The target is a DUF1257 domain-containing protein from Anaerolineaceae.

Target sequence: MSHFSRIQTELMEKEYLLLALKDLGIEYQEGELTIQGFAGTTMPVEIRIPLKFSFDIGFRKGNNGYELVADWYGVRGLNRYQFLKKLKQRYAYHVTRAKLEKQGFALVEEEVKETGQIRLLLRRMQ

Starting nanobody, numbered sequentially along the chain: EVQLQESGGGLVQAGGSLRLSCAASGSSISGGLVGWYRQAPGKQREVVAVIFGFDNTLYVDSVKGRFTISRDNAKNTVYLQMNSLKPEDTAVYYCNVDYFNLGGPEEWGKGTLVTVSS

Predicted complex (target, then binder):
Amino acid sequence: MSHFSRIQTELMEKEYLLLALKDLGIEYQEGELTIQGFAGTTMPVEIRIPLKFSFDIGFRKGNNGYELVADWYGVRGLNRYQFLKKLKQRYAYHVTRAKLEKQGFALVEEEVKETGQIRLLLRRMQ
Amino acid sequence: EVQLQESGGGLVQAGGSLRLSCAASGSSISGGLVGWYRQAPGKQREVVAVIFGFDNTLYVDSVKGRFTISRDNAKNTVYLQMNSLKPEDTAVYYCNVDYFNLGGPEEWGKGTLVTVSS
């Protein structure tokens, strides 16, 4: 498809990808779905994000994690750089917590700074 | 594939400071879960500090207010500033990068020894 492009995200785990989307307040659909592009072209996706007055975007699993796919010529109201930045931040949050909680640490404190940066404090469980 | 090299360890008196550096080569650390773990003799390795996403940070509570993690993406390097050091901080400190978390590759440095004398 000449207008579709695929952006490698290196996000490997569907579970944390979906948690990240949920944190951002983004509605999505799962399944054997398609998204549409210019001239009625289609692309298969596992996750479809409907956008108002715009072509939809989606995710599909590739060799190196999920790929963000769309016919970007027709996507409106979404900055893909800012979207991916926020998505990766929330993905990393959930992954980091899961990893360290598995190692026996519990979240004690979460601070959101004025810059939007998050600081977490963990304690070894007793 | 990323390779990690720690530096900055050594012997320091209690109350002193050290700055650890971890230089990475091969792949950029900006997209990873990057941080420091430590292992004291006879104990399991434990997280000290992690920087992730767009400069979000995480610390174990025992280092709150004393240690600061930071990174310089242009130099592909992560730092741990350690102030007000205590004998209990004596350990081998390891740099760690995890690009794909639970199912992906995880890379470790060889470690740098920090000894805090009373």

All structures and binding outcomes here come from computed models of the interface, not from measurement.

## Mutant 1: Asn56Val + Gly103His

In the binder's CDR2, Asn56 hydrogen-bonds to target Gln89 and the backbone of Ile118, while Gly103 in CDR3 has no steady contact. The mutant is predicted to bind better and becomes the baseline, the design to build on and compare against. Val56 rests against Ala92 and Tyr93 on a target helix, which may suit a nonpolar side chain. His103 finds no steady partner, but this comparison cannot separate the two replacements.

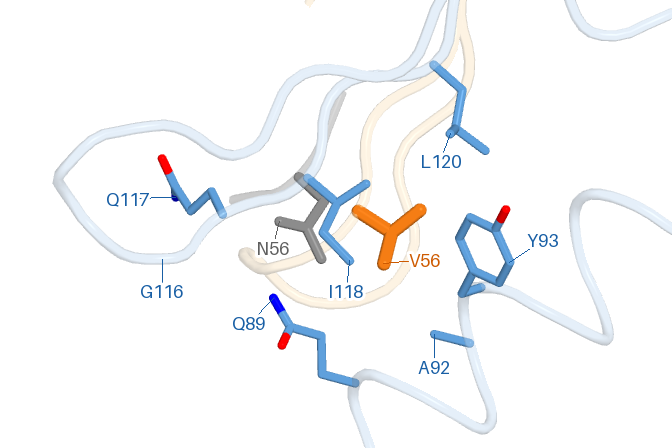
Asn56Val, with the old side chain in gray, the new one in orange, and target residues including Gln89, Ala92, Tyr93 and Ile118 in blue. Only one of the repeated predictions is pictured each time, with dashes for its possible hydrogen bonds; the text counts only contacts that most of the models share.

## Mutant 2: Leu58Ile + Phe100Ile + Leu102Arg

Leu58 in CDR2 touches target Leu100, Leu120 and Leu122. In CDR3, Phe100 meets target Val95 and Lys99, and Leu102 meets target Glu10, Met12 and Asn64. Predicted affinity is lower. Ile58 adds target Thr96, but Ile100 retains only Val95 and Arg102 has no steady partner. The reduced CDR3 packing may be responsible.

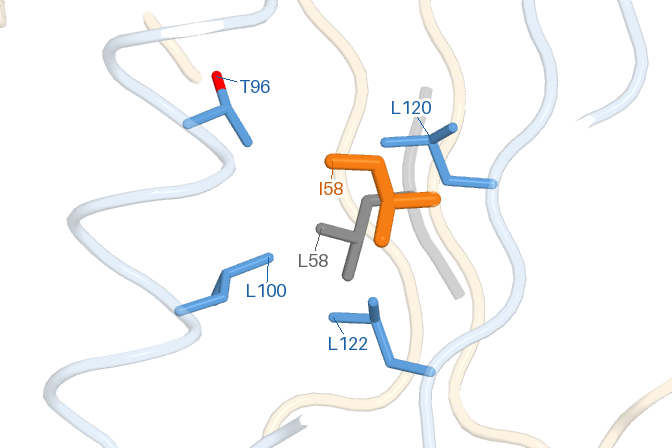
Leu58Ile beside target Thr96, Leu100, Leu120 and Leu122.

## Mutant 3: His103Gly

His103, which has no steady target contact, returns to glycine. The modelled interaction gets much weaker. Binder Leu102 loses target Met12 and Asn64, and Val56 shifts from target Ala92 to Ile118. Histidine therefore seems to help indirectly, perhaps by restraining a loop that glycine leaves too flexible.

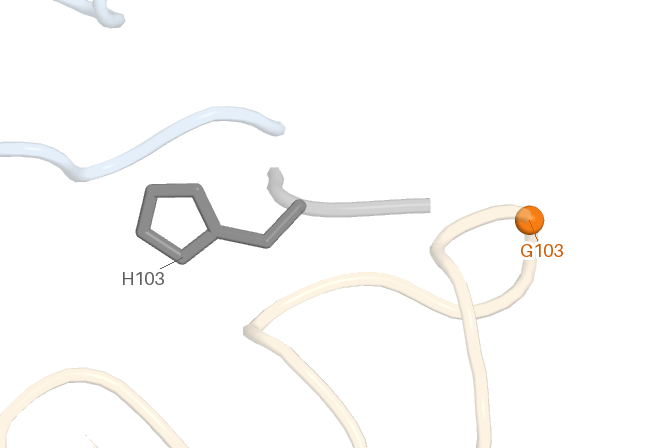
His103Gly, with the old binder laid onto the new pose and no target residue near enough to draw.

## Mutant 4: Leu33Val

Leu33 in CDR1 lies against target Thr96. Shortening it is expected to reduce affinity. Val33 only grazes target Ala92 and Thr96, while framework residues Tyr37 and Arg45 lose hydrogen bonds to target Gln103 and Arg124, respectively. The smaller side chain may change how the whole binder sits.

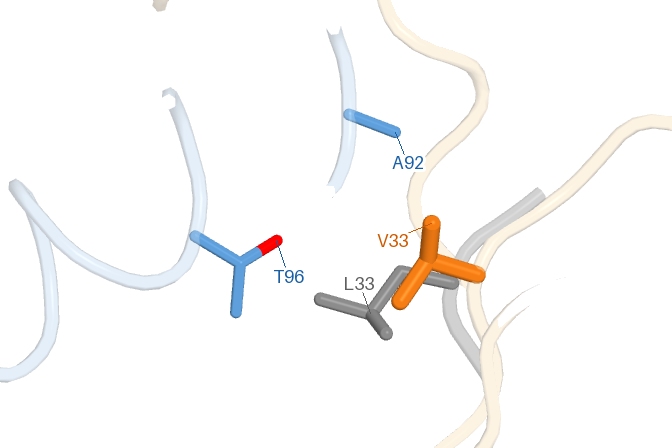
Leu33Val near target Ala92 and Thr96, with the old binder laid onto the new pose.

## Mutant 5: Leu58Ala

Binder Leu58 sits among target Leu100, Leu120 and Leu122. Alanine here is predicted to stabilize the complex, and this mutant becomes the baseline. Ala58 touches only Leu120, so added contact cannot explain the gain. Its neighbors Thr57 and Tyr59 pair with a target strand through their backbones, and less bulk may let that pairing settle more comfortably.

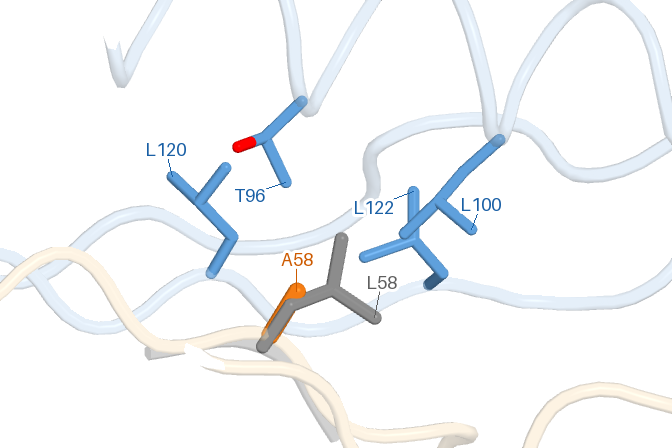
Leu58Ala with target Thr96, Leu100, Leu120 and Leu122.

## Mutant 6: Phe52Ile

Phe52 in CDR2 covers Tyr91, Ala92 and Val95 on the target helix. Predicted affinity is about the same, so the baseline stays. Ile52 keeps only Ala92, while binder Asn96 gains a hydrogen bond to target Lys99. An aromatic ring appears dispensable when the replacement is still hydrophobic.

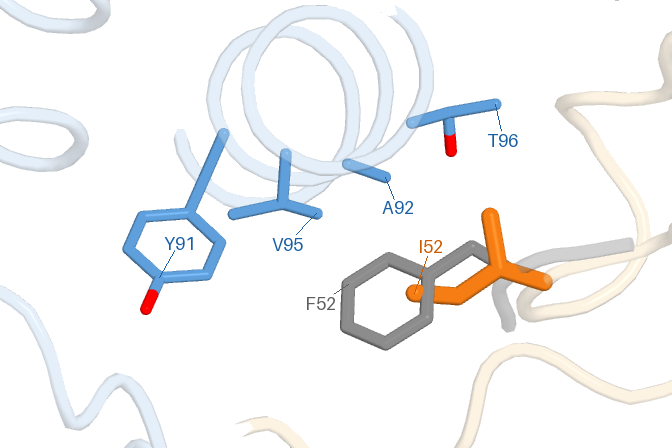
Phe52Ile facing target Tyr91, Ala92, Val95 and Thr96.

## Mutant 7: Glu106Met

Glu106 in CDR3 forms a salt bridge with target Lys99. The mutant is predicted to bind worse. Met106 makes no lasting contact, and binder Asp98 loses its own bridge to Lys99. The two carboxylates probably hold the lysine together, a job that an uncharged side chain cannot share.

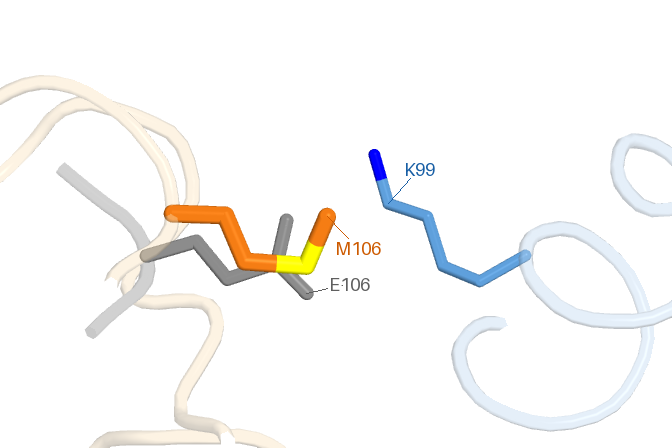
Glu106Met and target Lys99.

## Mutant 8: Gly53Ile

Gly53 in CDR2 has no regular partner on the target. Isoleucine leaves the modelled interaction essentially unchanged and is not kept. Ile53 reaches target Ala92, but binder Asp55 loses its backbone hydrogen bond to target Ile118, and Val56 leaves target Tyr93. Gains and losses along the loop may cancel.

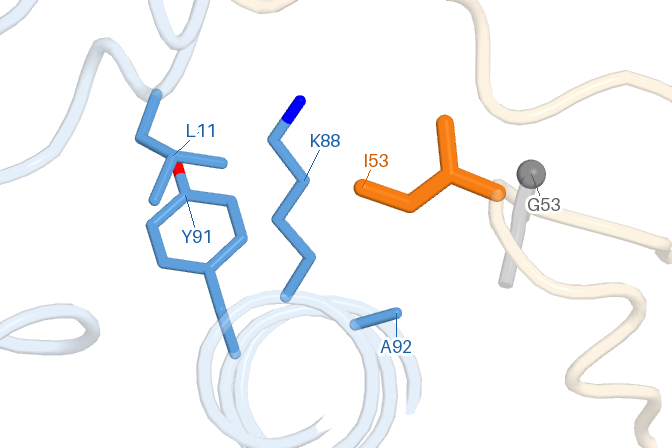
Gly53Ile near target Leu11, Lys88, Tyr91 and Ala92.

## Mutant 9: Leu33Lys + Phe52Tyr + Tyr59Arg

Leu33 touches target Thr96 and Lys99, and Phe52 covers target Tyr91, Ala92 and Val95. Tyr59 leans on target Arg119 while its backbone bonds to Leu120 and Leu122. These replacements are predicted to destabilize the complex greatly.

Tyr52 keeps the ring's contacts, but Lys33 disengages and binder Asp98 loses its salt bridge. Arg59 retains the backbone bonds while placing a positive charge near target Arg119. Repulsion from Arg119 and Lys99 is a plausible cause.

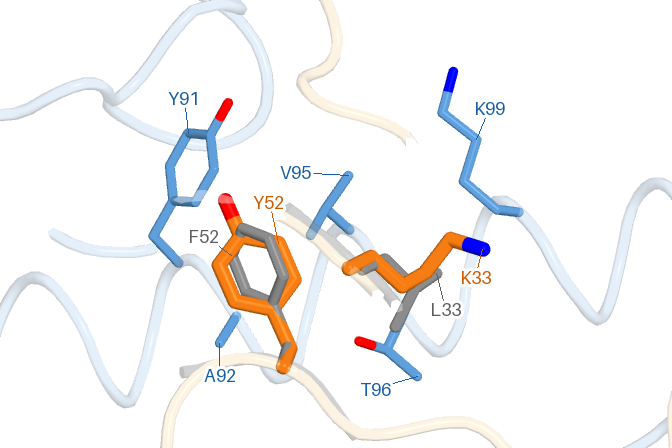
Phe52Tyr and Leu33Lys with target Tyr91, Ala92, Val95, Thr96 and Lys99.

## Mutant 10: Asn96His

Asn96 in CDR3 only brushes target Lys99. The mutant is predicted to bind about as well as the baseline, which is retained. His96 is just as marginal a partner, and binder Phe100 loses its contact with that lysine. Position 96 seems to contribute little with either side chain.

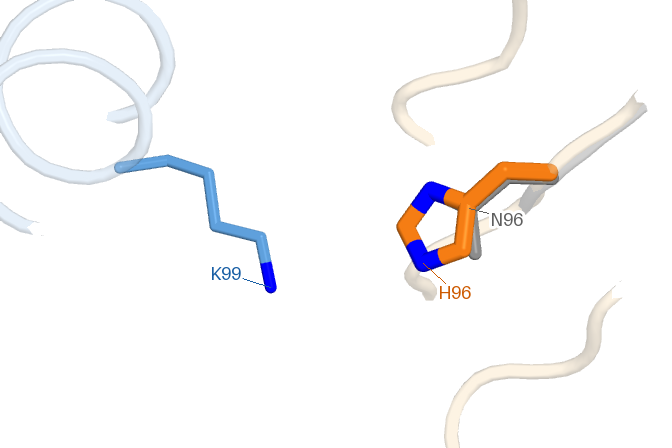
Asn96His beside target Lys99.

## Mutant 11: Asp55Ala + Val56Pro

Asp55 shares a backbone hydrogen bond with target Ile118, and Val56 contacts target Ala92, Tyr93 and Ile118. Predicted affinity is far lower. Ala55 loses the bond, and Pro56 moves to target Leu120. Mutant 8 loses the same bond without a net cost, so suspicion falls on proline, whose rigid backbone may distort the approach to the paired strand.

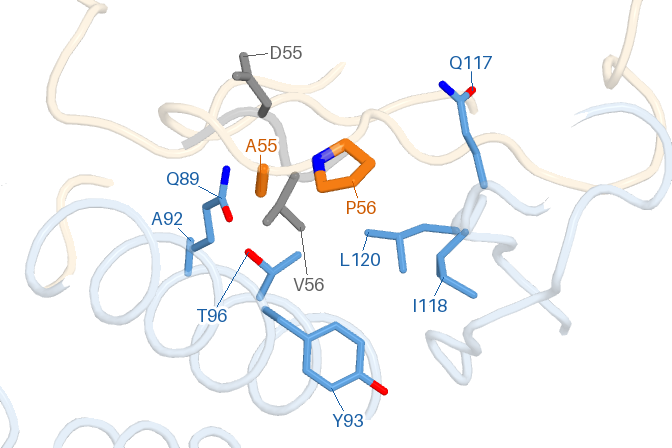
Val56Pro and Asp55Ala among target residues including Gln89, Ala92, Ile118 and Leu120.

## Mutant 12: Phe52Asp + Asp55Ser

Phe52 lies over target Tyr91, Ala92 and Val95, while Asp55 bonds to the backbone of target Ile118. The modelled interaction gets weaker. Ser55 preserves that bond and adds target Gln117, but Asp52 scarcely reaches the helix. Since isoleucine is tolerated at 52, the likely problem is a short, charged group facing a nonpolar patch.

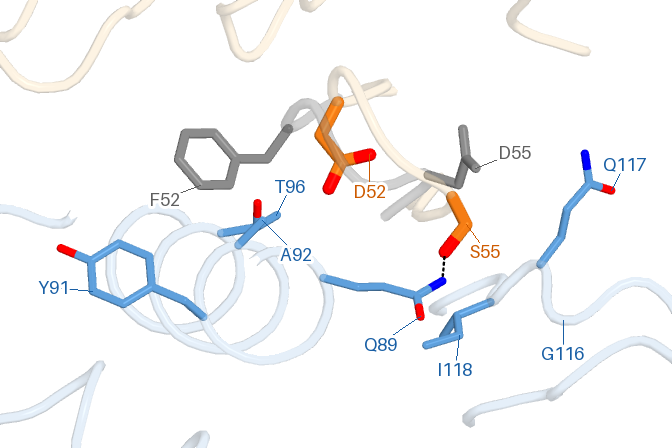
Asp55Ser and Phe52Asp with target residues including Tyr91, Ala92, Gln117 and Ile118.

## Mutant 13: Asp98Glu + Leu102Lys

Asp98 makes a salt bridge to target Lys99, and Leu102 rests on target Glu10, Met12 and Asn64. The pair of replacements is expected to reduce affinity. Glu98 maintains the bridge, whereas Lys102 has no steady contact. As with arginine in mutant 2, a long cationic residue may substitute poorly for Leu102, though neither is tested alone.

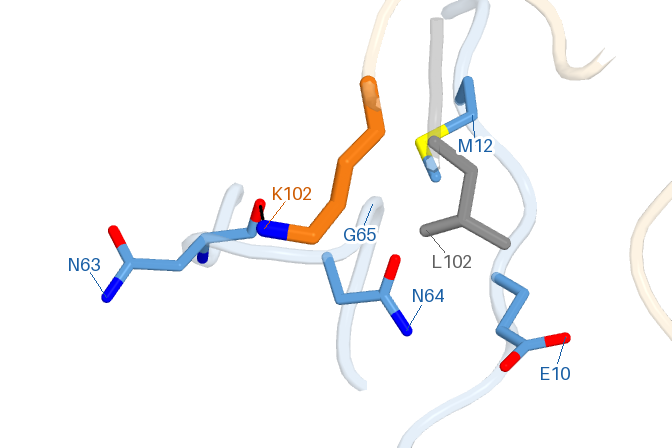
Leu102Lys near target residues including Glu10, Met12 and Asn64.

## Mutant 14: Gly53Ile + Phe54Gln + Phe100Asn

Gly53 and Phe54 lack steady contacts in the baseline, while Phe100 touches target Val95 and Lys99. The combination is expected to enhance affinity and becomes the baseline. Ile53 meets target Lys88 and Ala92, Gln54 meets target Lys88 and Gln89, and Asn100 merely skims target Glu13.

Broader CDR2 contact with the helix may outweigh the lost CDR3 packing. Gly53Ile alone is neutral, so the gain appears to need at least one of the other replacements.

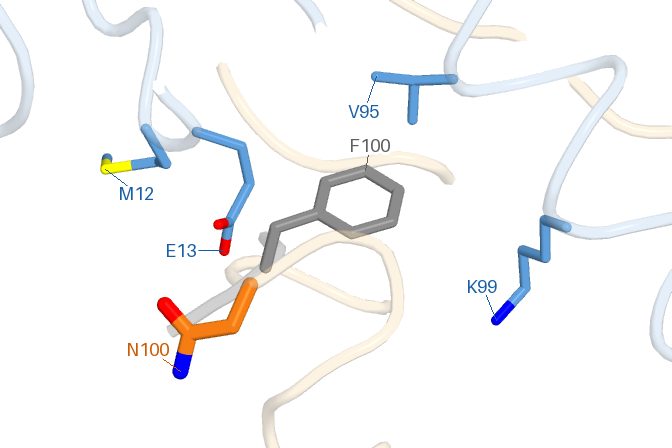
Phe100Asn with target Met12, Glu13, Val95 and Lys99.

## Mutant 15: Phe52Ile + Thr57Lys

Phe52 still covers target Tyr91, Ala92 and Val95, and Thr57 pairs with the backbone of target Ile118 and Leu120. This mutant is predicted to bind much worse. Lys57 keeps the pairing and Ile52 keeps Ala92 and Val95, but binder Ile53 and Gln54 leave target Lys88, and framework Glu46 loses a salt bridge to target Arg124. Phe52Ile is neutral on the previous baseline, making lysine near target Arg119 the likelier cause.

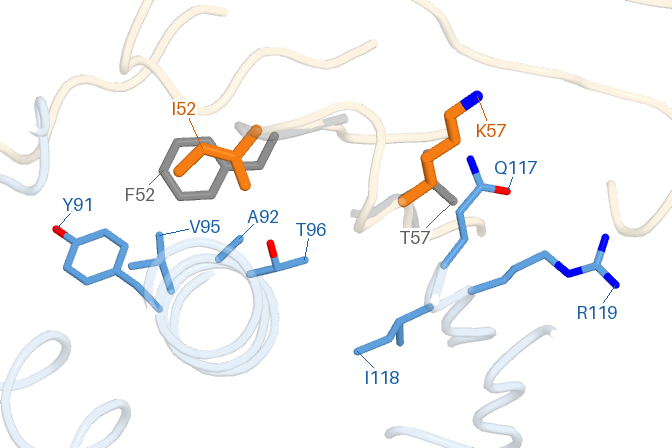
Phe52Ile and Thr57Lys with target residues including Ala92, Val95, Ile118 and Arg119.

## Mutant 16: Tyr59Ala + Tyr99Arg

Tyr59 lies against target Arg119 and bonds to the backbone of Leu120 and Leu122, while Tyr99 in CDR3 grazes target Met12. Predicted affinity hardly changes, and the baseline stands. Ala59 gives up Arg119 but keeps the backbone bonds, and Arg99 has no steady partner. Position 59 seems to work mainly through its main chain.

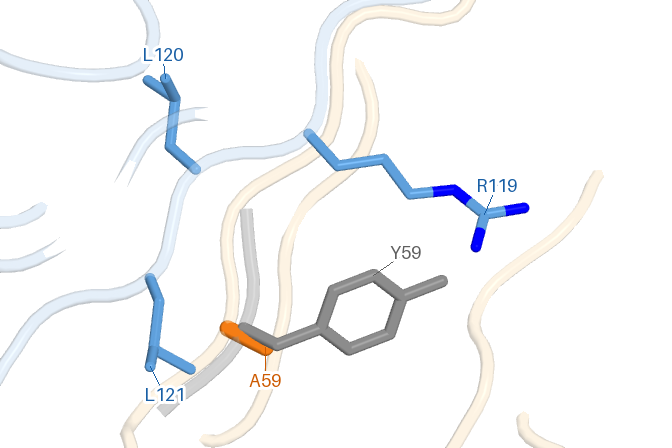
Tyr59Ala alongside target Arg119, Leu120 and Leu121.

## Mutant 17: Phe52Tyr + Leu102Thr

Phe52 contacts target Tyr91, Ala92 and Val95, and in this baseline Leu102 touches target Ala98 and Lys99. The modelled interaction is about as strong, and neither replacement is kept. Tyr52 holds the same patch, while Thr102 hydrogen-bonds to target Glu13, possibly making up for the lost leucine packing.

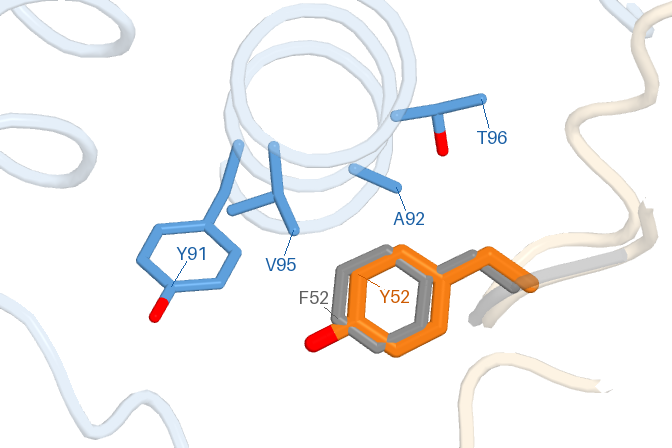
Phe52Tyr facing target Tyr91, Ala92, Val95 and Thr96.

## Mutant 18: Gln54Phe + Val56Asp

Gln54 touches target Lys88 and Gln89, and Val56 sits on target Ala92. The replacements are predicted to destabilize the complex severely. The resulting pose is too uncertain for its contacts to offer an explanation. Earlier baselines accommodate Phe54, so the more probable cause is a charge at the largely nonpolar site of binder residue 56.

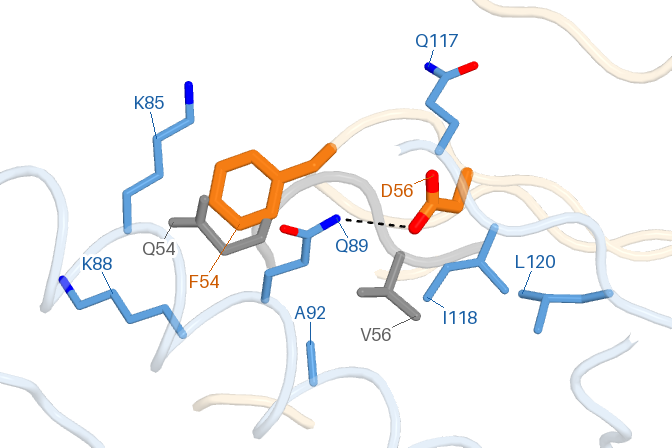
Gln54Phe and Val56Asp with target residues including Lys88, Gln89, Ala92 and Ile118.

## What the target wants from a binder

The best design overall is mutant 14, which carries Gly53Ile + Phe54Gln + Asn56Val + Leu58Ala + Phe100Asn + Gly103His. It is predicted to bind far better than the starting nanobody, and its interface is modelled with confidence.

Final sequence: EVQLQESGGGLVQAGGSLRLSCAASGSSISGGLVGWYRQAPGKQREVVAVIFIQDVTAYVDSVKGRFTISRDNAKNTVYLQMNSLKPEDTAVYYCNVDYNNLHGPEEWGKGTLVTVSS

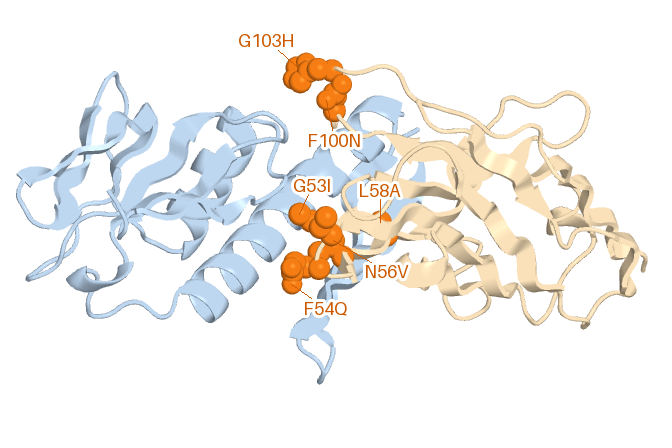
The final complex, with the target in pale blue, the binder in pale orange and side chains that differ from the start as orange spheres.

The predictions favor a binder that pairs its backbone at Thr57, Tyr59 and Asp61 with target Ile118, Leu120 and Leu122, and that carries a small side chain at 58. Around this strand, binder Glu46, Asp61 and Lys64 form salt bridges to target Arg124, Arg123 and Glu109, respectively. Framework Val47 and Val60 cover target Phe105, and Tyr37 hydrogen-bonds to target Gln103.

Against the target helix, the models favor leucine at binder position 33, a sizeable hydrophobic or aromatic residue at 52, and valine at 56, along with Ile53, Gln54 and Asn100 as a set. In CDR3 they favor acidic residues at 98 and 106 to hold target Lys99, and histidine over glycine at 103.

The predictions argue against shortening binder Leu33 or removing the charge of Glu106. Less certainly, because these replacements come in combinations, they disfavor aspartate at 52 or 56, proline at 56, and positive charge at 33, 57, 59 or 102.